A methionine on a helix of ribonuclease HI from Flavobacteriales marks this site, offering a hydrophobic foothold near the edge of a β-sheet. The binder is an 80-residue miniprotein.

Target sequence: MNHQVQIFTDGAAKGNPGPGGYGVVMEWVGKPYKKEFYEGFRHTTNNRMELLAVIVGLEKLKNPNTTVLVTSDSKYVVDAVQKNWVFQWEKKGFAGKKNPDLWMRFLKI

Starting binder: METFERTVDPPGANPEAYLRRLIRIVRAFSGYLSPASLAAFRRVLRSTDDVEVLLRAAERTIRLAERGILRRRARGEISQ

Here is the predicted structure of the unmutated complex.
């Protein structure tokens, strides 16, 4: 099935933790425009920035049943979704897992 | 570089489906709730079928869980 939106993400932190930020590019298939979002943080981690980029992109989508292809080079984010780790965490509880606040936000989408 | 697919529905599109999603979230993050807060939420679930009342209760309970996460992070009990 073709997707309606592509989201490209990037995130990093110097020192990890330390100063960092994320960037997001959203492109609508068959439409001549795209949107870009970015934000800097004084104290964050690589994994937080990579996950937040995905969250920010997905939260911009207002239409029901929007199909999205997300591109990330974050093994942390991609493995959690592709290997169903986040859904296993959902079933067993999130106590002790990293970034529970961001994963809660992701799951509301 | 890897990809994954996702289908997104905004909360207002299907309130009953959104409620089911929030209930799963409360359960998954119940470790960040006091037993009293979780019990209060469960009492609301048993007391009504009104979707709007249930949504407000679930959203309040999720905010309490978020505060629990932030308190633990501030105390150094979970990593930043």
């Amino acid at each position: 099935m073709n997707h309606q939106v592509q989201i490209f993400t990037d995130g990093a932190a110097k020192g990890n933790p330390g100063p960092g930020g994320y960037g997001v590019v959203m492109e609508w298939v068959g439409k001549p425009y795209k949107k870009e979002f970015y934000e800097g943080f004084r104290h964050t981690t690589n994994n937080r920035m990579e996950l937040l980029a995905v969250i920010v992109g997905l939260e911009k989508l207002k239409n029901p049943n929007t199909t999205v292809l997300v591109t990330s080079d974050s093994k942390y984010v991609v493995d959690a979704v592709q290997k169903n780790w986040v859904f296993q965490w959902e079933k067993k509880g999130f106590a002790g897992k990293k970034n529970p606040d961001l994963w809660m936000r992701f799951l509301k989408i | 570089m890897e990809t994954f697919e996702r289908t997104v529905d905004p909360p207002g599109a299907n309130p009953e489906a959104y409620l089911r999603r929030l209930i799963r979230i409360v359960r998954a993050f119940s470790g960040y709730l006091s037993p009293a807060s979780l019990a209060a939420f469960r009492r609301v679930l048993r007391s009504t079928d009104d979707v709007e009342v249930l949504l407000r209760a679930a959203e309040r309970t999720i905010r309490l869980a978020e505060r629990g996460i932030l308190r633990r992070r501030a105390r150094g009990e979970i990593s930043q």

All structures and effects here come from computer predictions, and none has been confirmed by experiment. Initially, the binder's first strand pairs with the target strand spanning N65 to S72, while its first and third helices surround that methionine, target M104. Mutations always refer to the binder. Each mutant is made from and compared with the current lead, initially the starting design.

Q: What does E2S/T3L/P10N/I69N do?

A: It is predicted to destabilize the complex greatly, leaving no reliable binding arrangement. In the current lead, binder E2 and T3 lie against target V78, L69 and T71, and binder P10 meets the target's K62–P64 loop. Binder I69 covers target P100, a nonpolar ring that asparagine probably suits poorly, though no single mutation can be blamed.

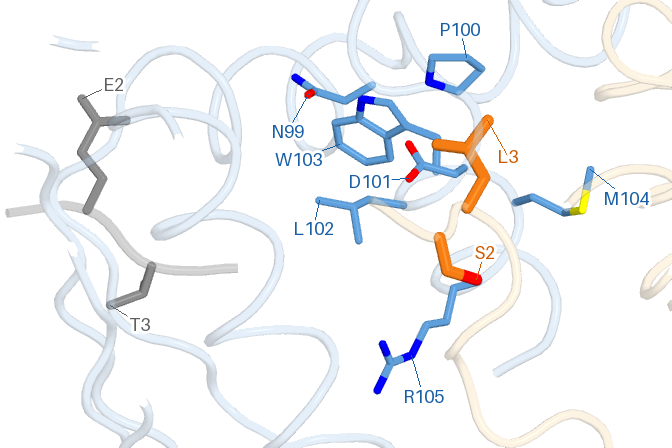
E2S/T3L overlaid on the earlier pose, with target N99–R105 drawn; old side chains are gray, new ones orange and target residues blue. In every panel, a dashed line is a polar contact in that particular model; the text goes by what most predictions agree on, which may be fewer bonds.

Q: How does F4N/L22Y/I69V fare?

A: It underperforms badly in silico, and its placement is uncertain. Binder F4 rests on target V70 and V81, a greasy patch ill matched to asparagine. The other mutations enlarge a helix residue that grazes target K108 and shorten the one against target P100.

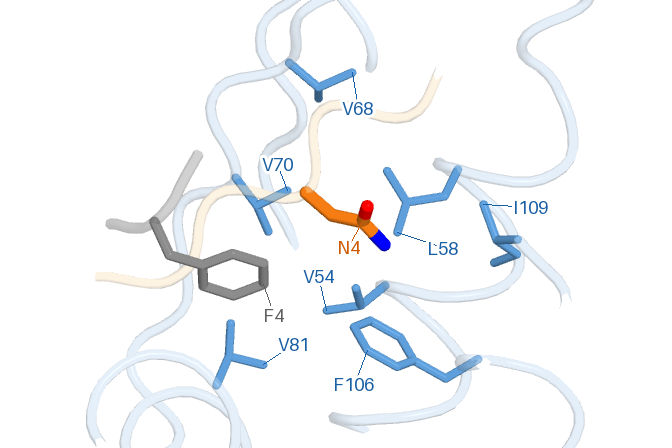
F4N overlaid on the earlier pose, with target V68, V70 and V81.

Q: What follows from E2L/F4E/P10E/A28M?

A: A large destabilization is predicted, with no dependable pose. Glutamate at binder position 4 would put a charge among the target's valines. Binder A28 sits close enough to hydrogen-bond with the backbone of target F94, so methionine may also be crowded.

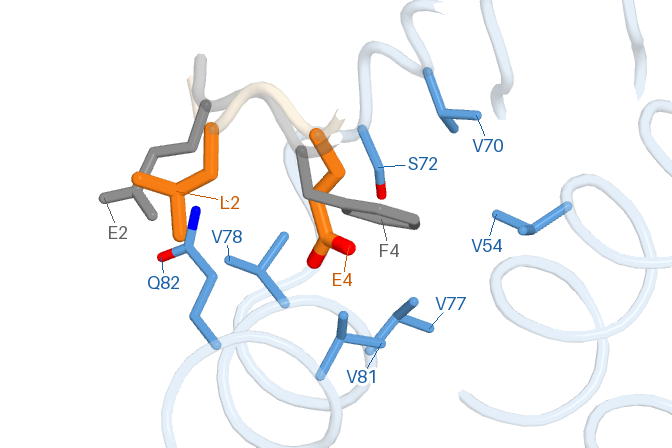
F4E/E2L with target V70, S72, V78 and V81.

Q: What about F4M/R24Y/A28L/F29Y?

A: The mutant falls far below the current lead in silico and fails to dock convincingly. Tyrosine cannot keep binder R24's salt bridge to target E90. Binder F29, on the first helix, nestles among target F94, P100, M104 and L107, where an added hydroxyl might lack a partner.

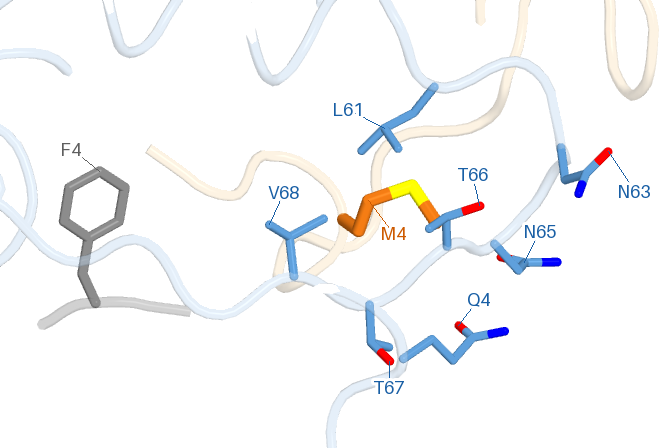
F4M overlaid on the earlier pose, with target L61 and N65–V68.

Q: How does E5R/R21K/V53T/R73L compare?

A: It is predicted to stabilize the complex and becomes the current lead, carrying all four mutations forward. Binder E5 only skimmed the target strand, whereas arginine lies along target M1 and L69 and hydrogen-bonds to target H3 and the M1 backbone. Binder K21 keeps the hydrogen bond to target K108's backbone and adds one to that of target I109.

R73L gives up a salt bridge to target D101 but removes a positive charge near target R48. Binder position 53 makes no lasting contact before or after. Elsewhere, binder E59 gains a salt bridge to target K108. The longer reach of binder R5 plausibly helps, but the credit belongs to the set.

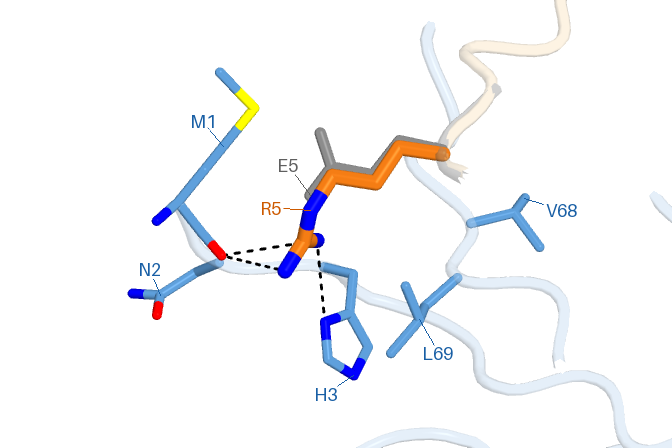
E5R with target M1, H3 and L69.

Q: What is the effect of F4M/R5F/I25T/Q80Y?

A: The complex is predicted to be much less stable, and no trustworthy pose emerges. Phenylalanine cannot supply binder R5's side-chain hydrogen bonds. Threonine brings polarity to binder position 25, where isoleucine meets target M104, L107 and K108, and tyrosine replaces the terminal glutamine beside target T45 and R48.

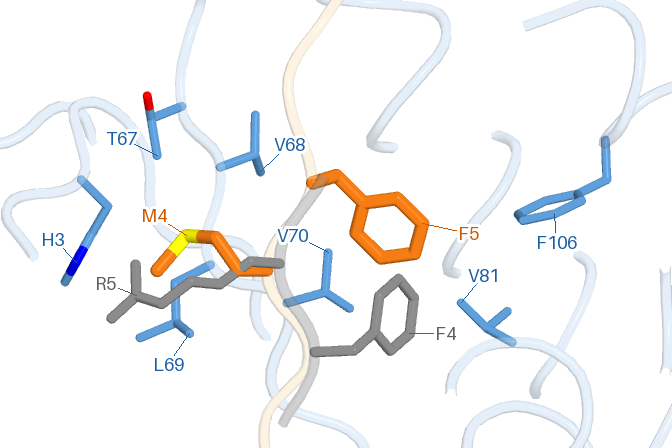
F4M/R5F with target H3, L69, V70 and V81.

Q: How does E2P/L73Y/I78K perform?

A: In silico it underperforms heavily, without a settled position. Binder residue 2 pairs backbone to backbone with target S72, and proline, lacking an amide hydrogen, is a poor fit for such pairing. Lysine also puts a charge where binder I78 touches target P100.

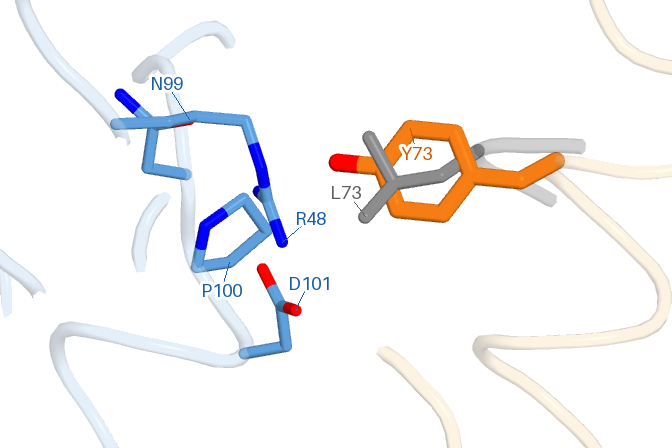
L73Y overlaid on the earlier pose, with target R48, P100 and D101.

Q: What happens with F4L/R6Q/V8W/L70F?

A: Strong destabilization is predicted, and the binder's location becomes unclear. Binder F4, R6 and V8 all pair with the target strand while their side chains meet hydrophobic residues. Tryptophan may be too large for the place valine occupies against target L61 and I109.

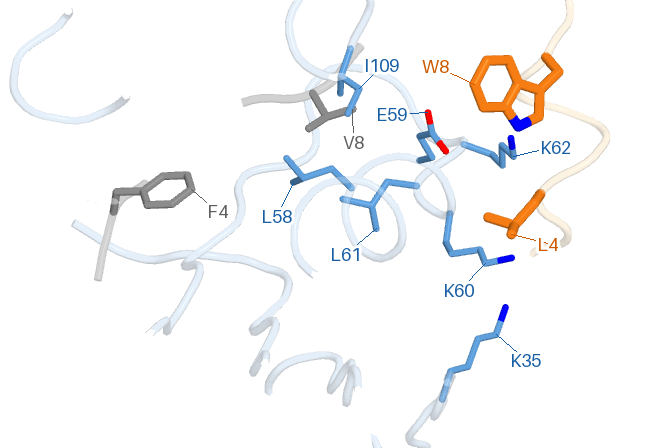
V8W/F4L overlaid on the earlier pose, with target L58, L61 and I109.

Q: Where does F4S/A13E/E59D/S79W land?

A: It underperforms by a wide margin in silico, and the pose shifts. Binder S4 merely brushes target V68, losing both the backbone pairing with target V70 and the surrounding hydrophobic contacts. The shorter binder D59 has no salt bridge to target K108, and binder W79 still touches target K98 but loses the backbone bond to target N99.

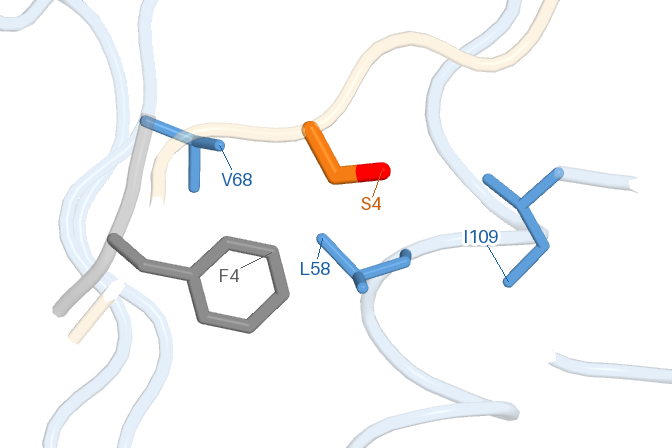
F4S with the old binder overlaid on the new pose, showing target L58, V68 and I109.

Q: What does R6I/A13I/E59Q/I78V change?

A: It is predicted to destabilize the complex sharply. Yet binder I6 keeps its strand pairing and adds target L58, binder I13 rests against target P64, and binder V78 still meets target P100. The cost may lie at target K108, which loses its salt bridge to binder position 59, its hydrogen bond from binder K21 and its contact with binder L22.

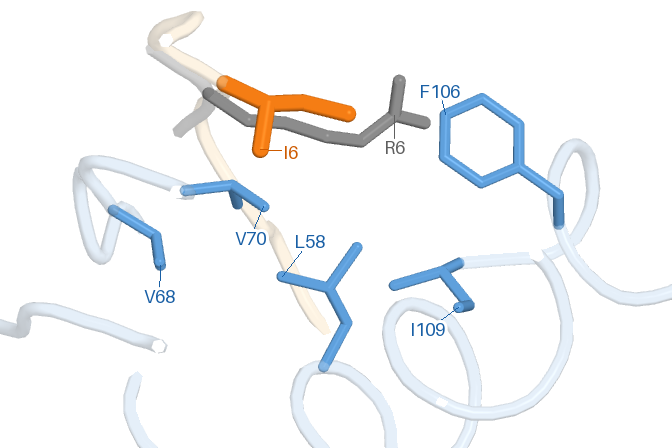
R6I with target L58, V68 and F106.

Q: How does M1L/T7Q/I25W turn out?

A: This mutant greatly underperforms in silico, with no credible docking. Binder M1 lay along target T71–D73, and binder T7 against target N65. Tryptophan at binder position 25 may overfill the space beside target M104 and L107, though that is only an inference.

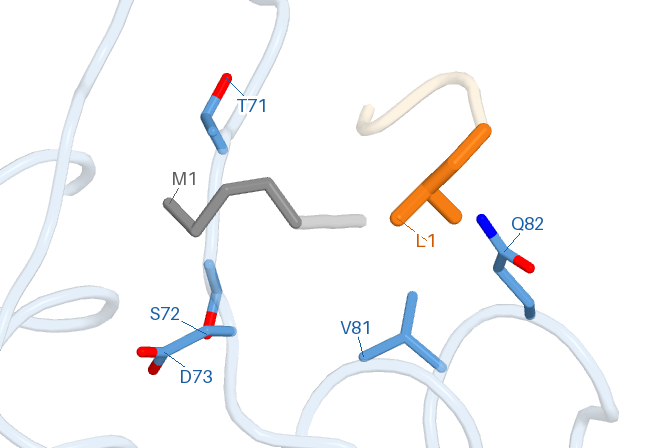
M1L overlaid on the earlier pose, with target T71, S72 and D73.

Q: What comes of T3Y/R5Y/Y18W/F29V?

A: The prediction is a far less stable complex of uncertain geometry. Binder positions 3 and 5 both border target L69, so two tyrosines could crowd that face of the sheet. Meanwhile, valine offers less surface than binder F29 to the pocket around target F94.

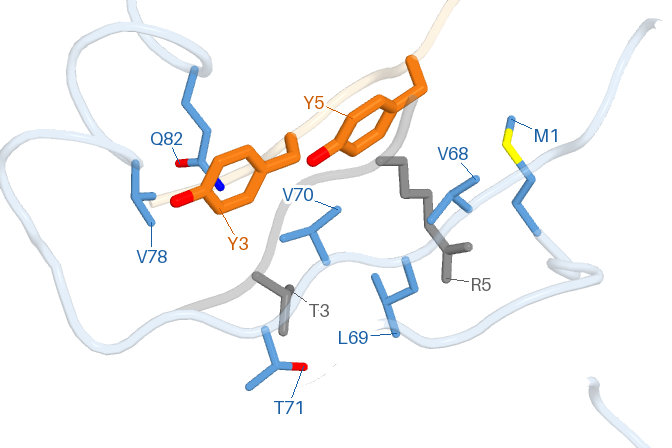
R5Y/T3Y overlaid on the earlier pose, with target M1, L69 and T71.

Q: What is the result of M1F/D9E/F29I?

A: It underperforms severely in silico and finds no reliable pose. The chemistry looks conservative, but glutamate lengthens binder D9, which hydrogen-bonds to target N65's backbone, and isoleucine replaces the flat ring of binder F29 with a branched chain. Shape may matter as much as chemical class.

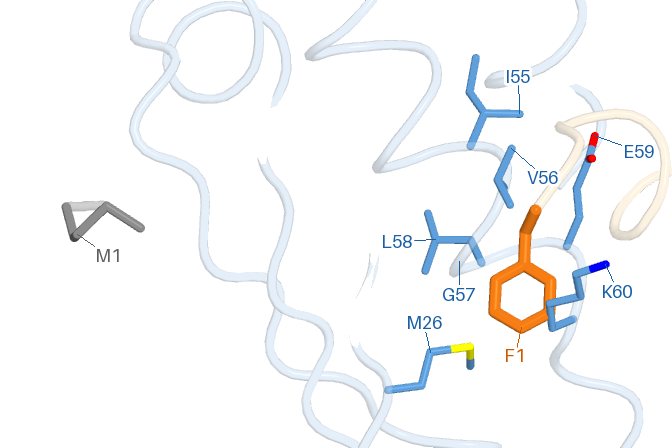
M1F overlaid on the earlier pose, with target M26 and I55–K60.

Q: How does T7K/A13M/F29A do?

A: It is predicted to destabilize the complex. Binder K7 adds a hydrogen bond to target N65 and binder M13 leans on target P64, but binder A29 keeps only target M104, losing F94, P100 and L107. Binder R5's hydrogen bonds to the target's N-terminus also vanish. The emptied pocket is a likely cost, although this mutant keeps a pose while those with larger replacements for F29, amid other mutations, do not.

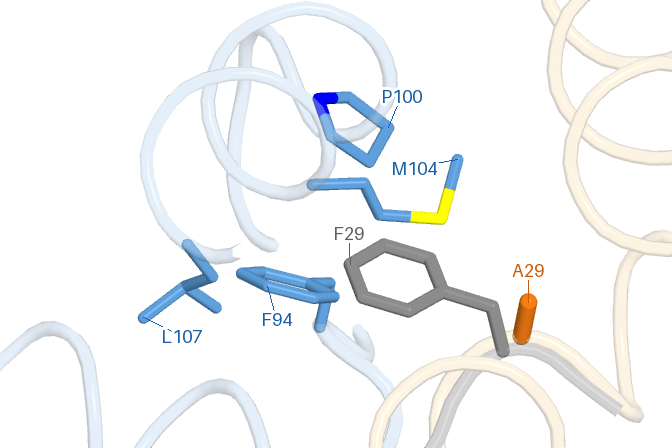
F29A with target F94, P100, M104 and L107.

Q: What does E2R/R24K/I62L bring?

A: It outperforms the current lead in silico and replaces it, so all three mutations are kept. Binder R2 preserves the pairing with target S72 and the contact with V78, and its long side chain also lies against target K75. Binder L62 meets target M104 and K108 as isoleucine did.

Binder K24 loses the salt bridge to target E90, which therefore seems dispensable, while binder A28 regains its backbone bond to target F94. A few contacts disappear elsewhere, and the gain cannot be assigned to one mutation.

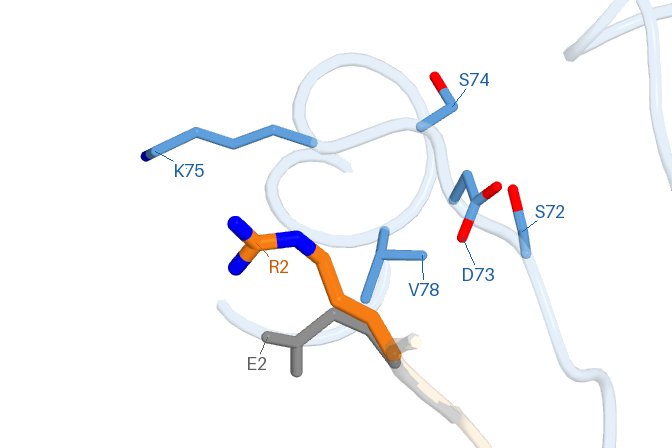
E2R with target S72, K75 and V78.

Q: How does M1Q/F4A/R6K measure up?

A: The mutant underperforms in silico. Binder Q1 still touches target T71, and binder K6 adds target L58 and I109. Binder A4 keeps the backbone pairing but loses side-chain contact with target V70 and V78, a plausible cost. Since the pose survives with alanine, the ring is evidently not essential for docking in the model.

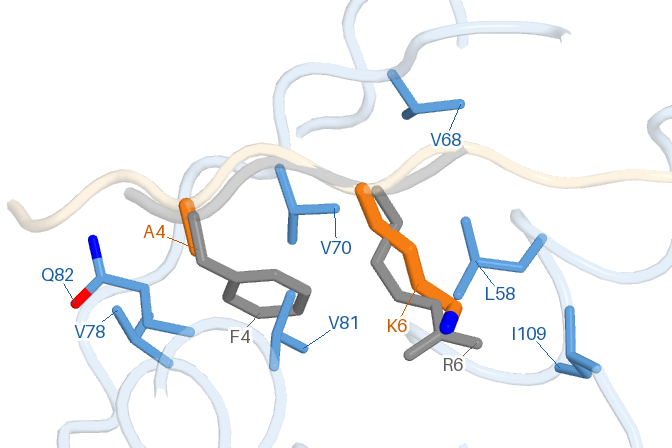
F4A/R6K with target L58, V70, V78, V81 and I109.

Q: What happens with R2E/R6M/T7V/I25V?

A: A large loss of stability is predicted. The strand stays paired, with binder M6 adding target L58 and binder V7 still against target N65. However, binder E2 no longer reaches target K75, and binder V25 keeps target L107 but loses M104 and K108. The binder's tail also loses its backbone bonds to target T45 and N99, so several losses may add up.

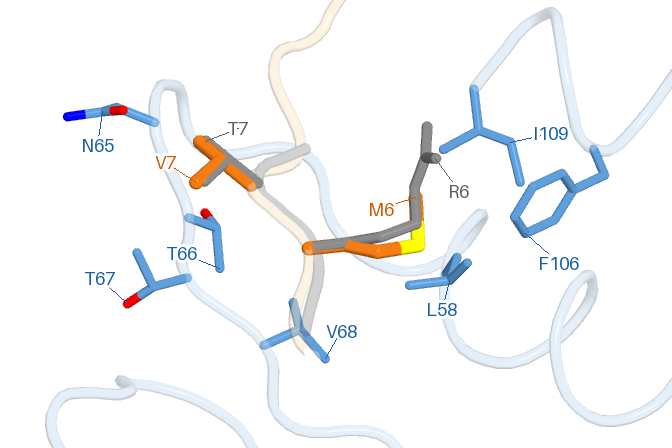
R6M/T7V with target L58, N65, V68 and F106.

Q: What is the outcome of L62I/I69F/L73V?

A: It underperforms markedly in silico, and the model cannot place it with confidence. Isoleucine at binder position 62 was tolerated earlier, and binder L73 only grazed target R48 and D101. Suspicion thus falls on binder F69, whose ring may not fit against target P100 and D101, though it is never tested alone.

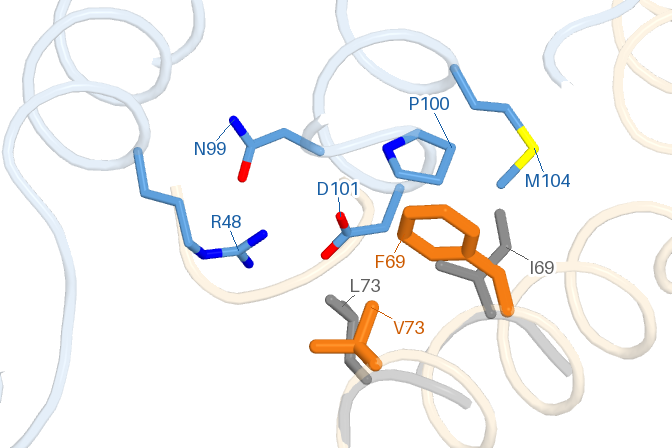
I69F/L73V overlaid on the earlier pose, with target R48, P100 and D101.

The best design overall is the starting binder with E2R/E5R/R21K/R24K/V53T/I62L/R73L. It far outperforms the start in silico, and its interface is predicted with confidence.

Final binder: MRTFRRTVDPPGANPEAYLRKLIKIVRAFSGYLSPASLAAFRRVLRSTDDVETLLRAAERTLRLAERGILRRLARGEISQ

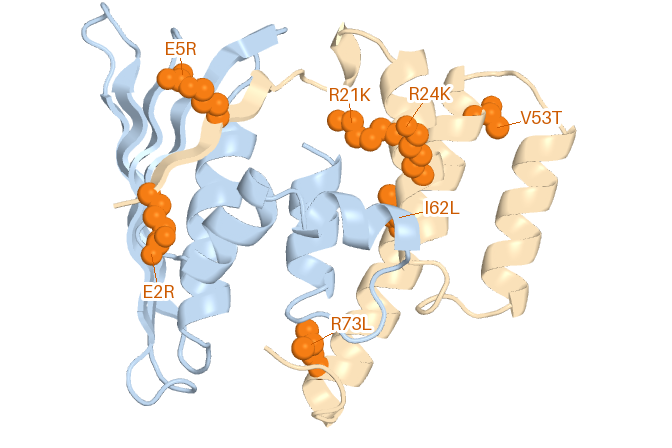
The final complex, with the target pale blue, the binder pale orange and side chains that differ from the start as orange spheres.

The predictions favor a binder that extends the target's sheet and also grips the helix around target M104. Because every mutant combines several changes, the preferences at each position remain inferences.

Along the strand, binder positions 2, 4, 6 and 8 pair with target S72, V70, V68 and N65/T66. The favored side chains are phenylalanine at 4 for the valine patch, a compact valine at 8, and long arginines at 2 and 5 to reach target K75 and the N-terminus. Arginine also stays at 6, where extra contact with target L58 never accompanies a gain.

On the helices, the predictions favor phenylalanine at binder position 29, isoleucine at 25 and 69, and leucine at 62, together covering target F94, P100, M104 and L107. Binder E59 and K21 supply polar partners for target K108 and the I109 backbone.

The models suggest avoiding proline in the paired strand, polar or shortened side chains at the hydrophobic anchors, bulky rings in place of binder V8, I25 or I69, and loss of the salt bridge to target K108.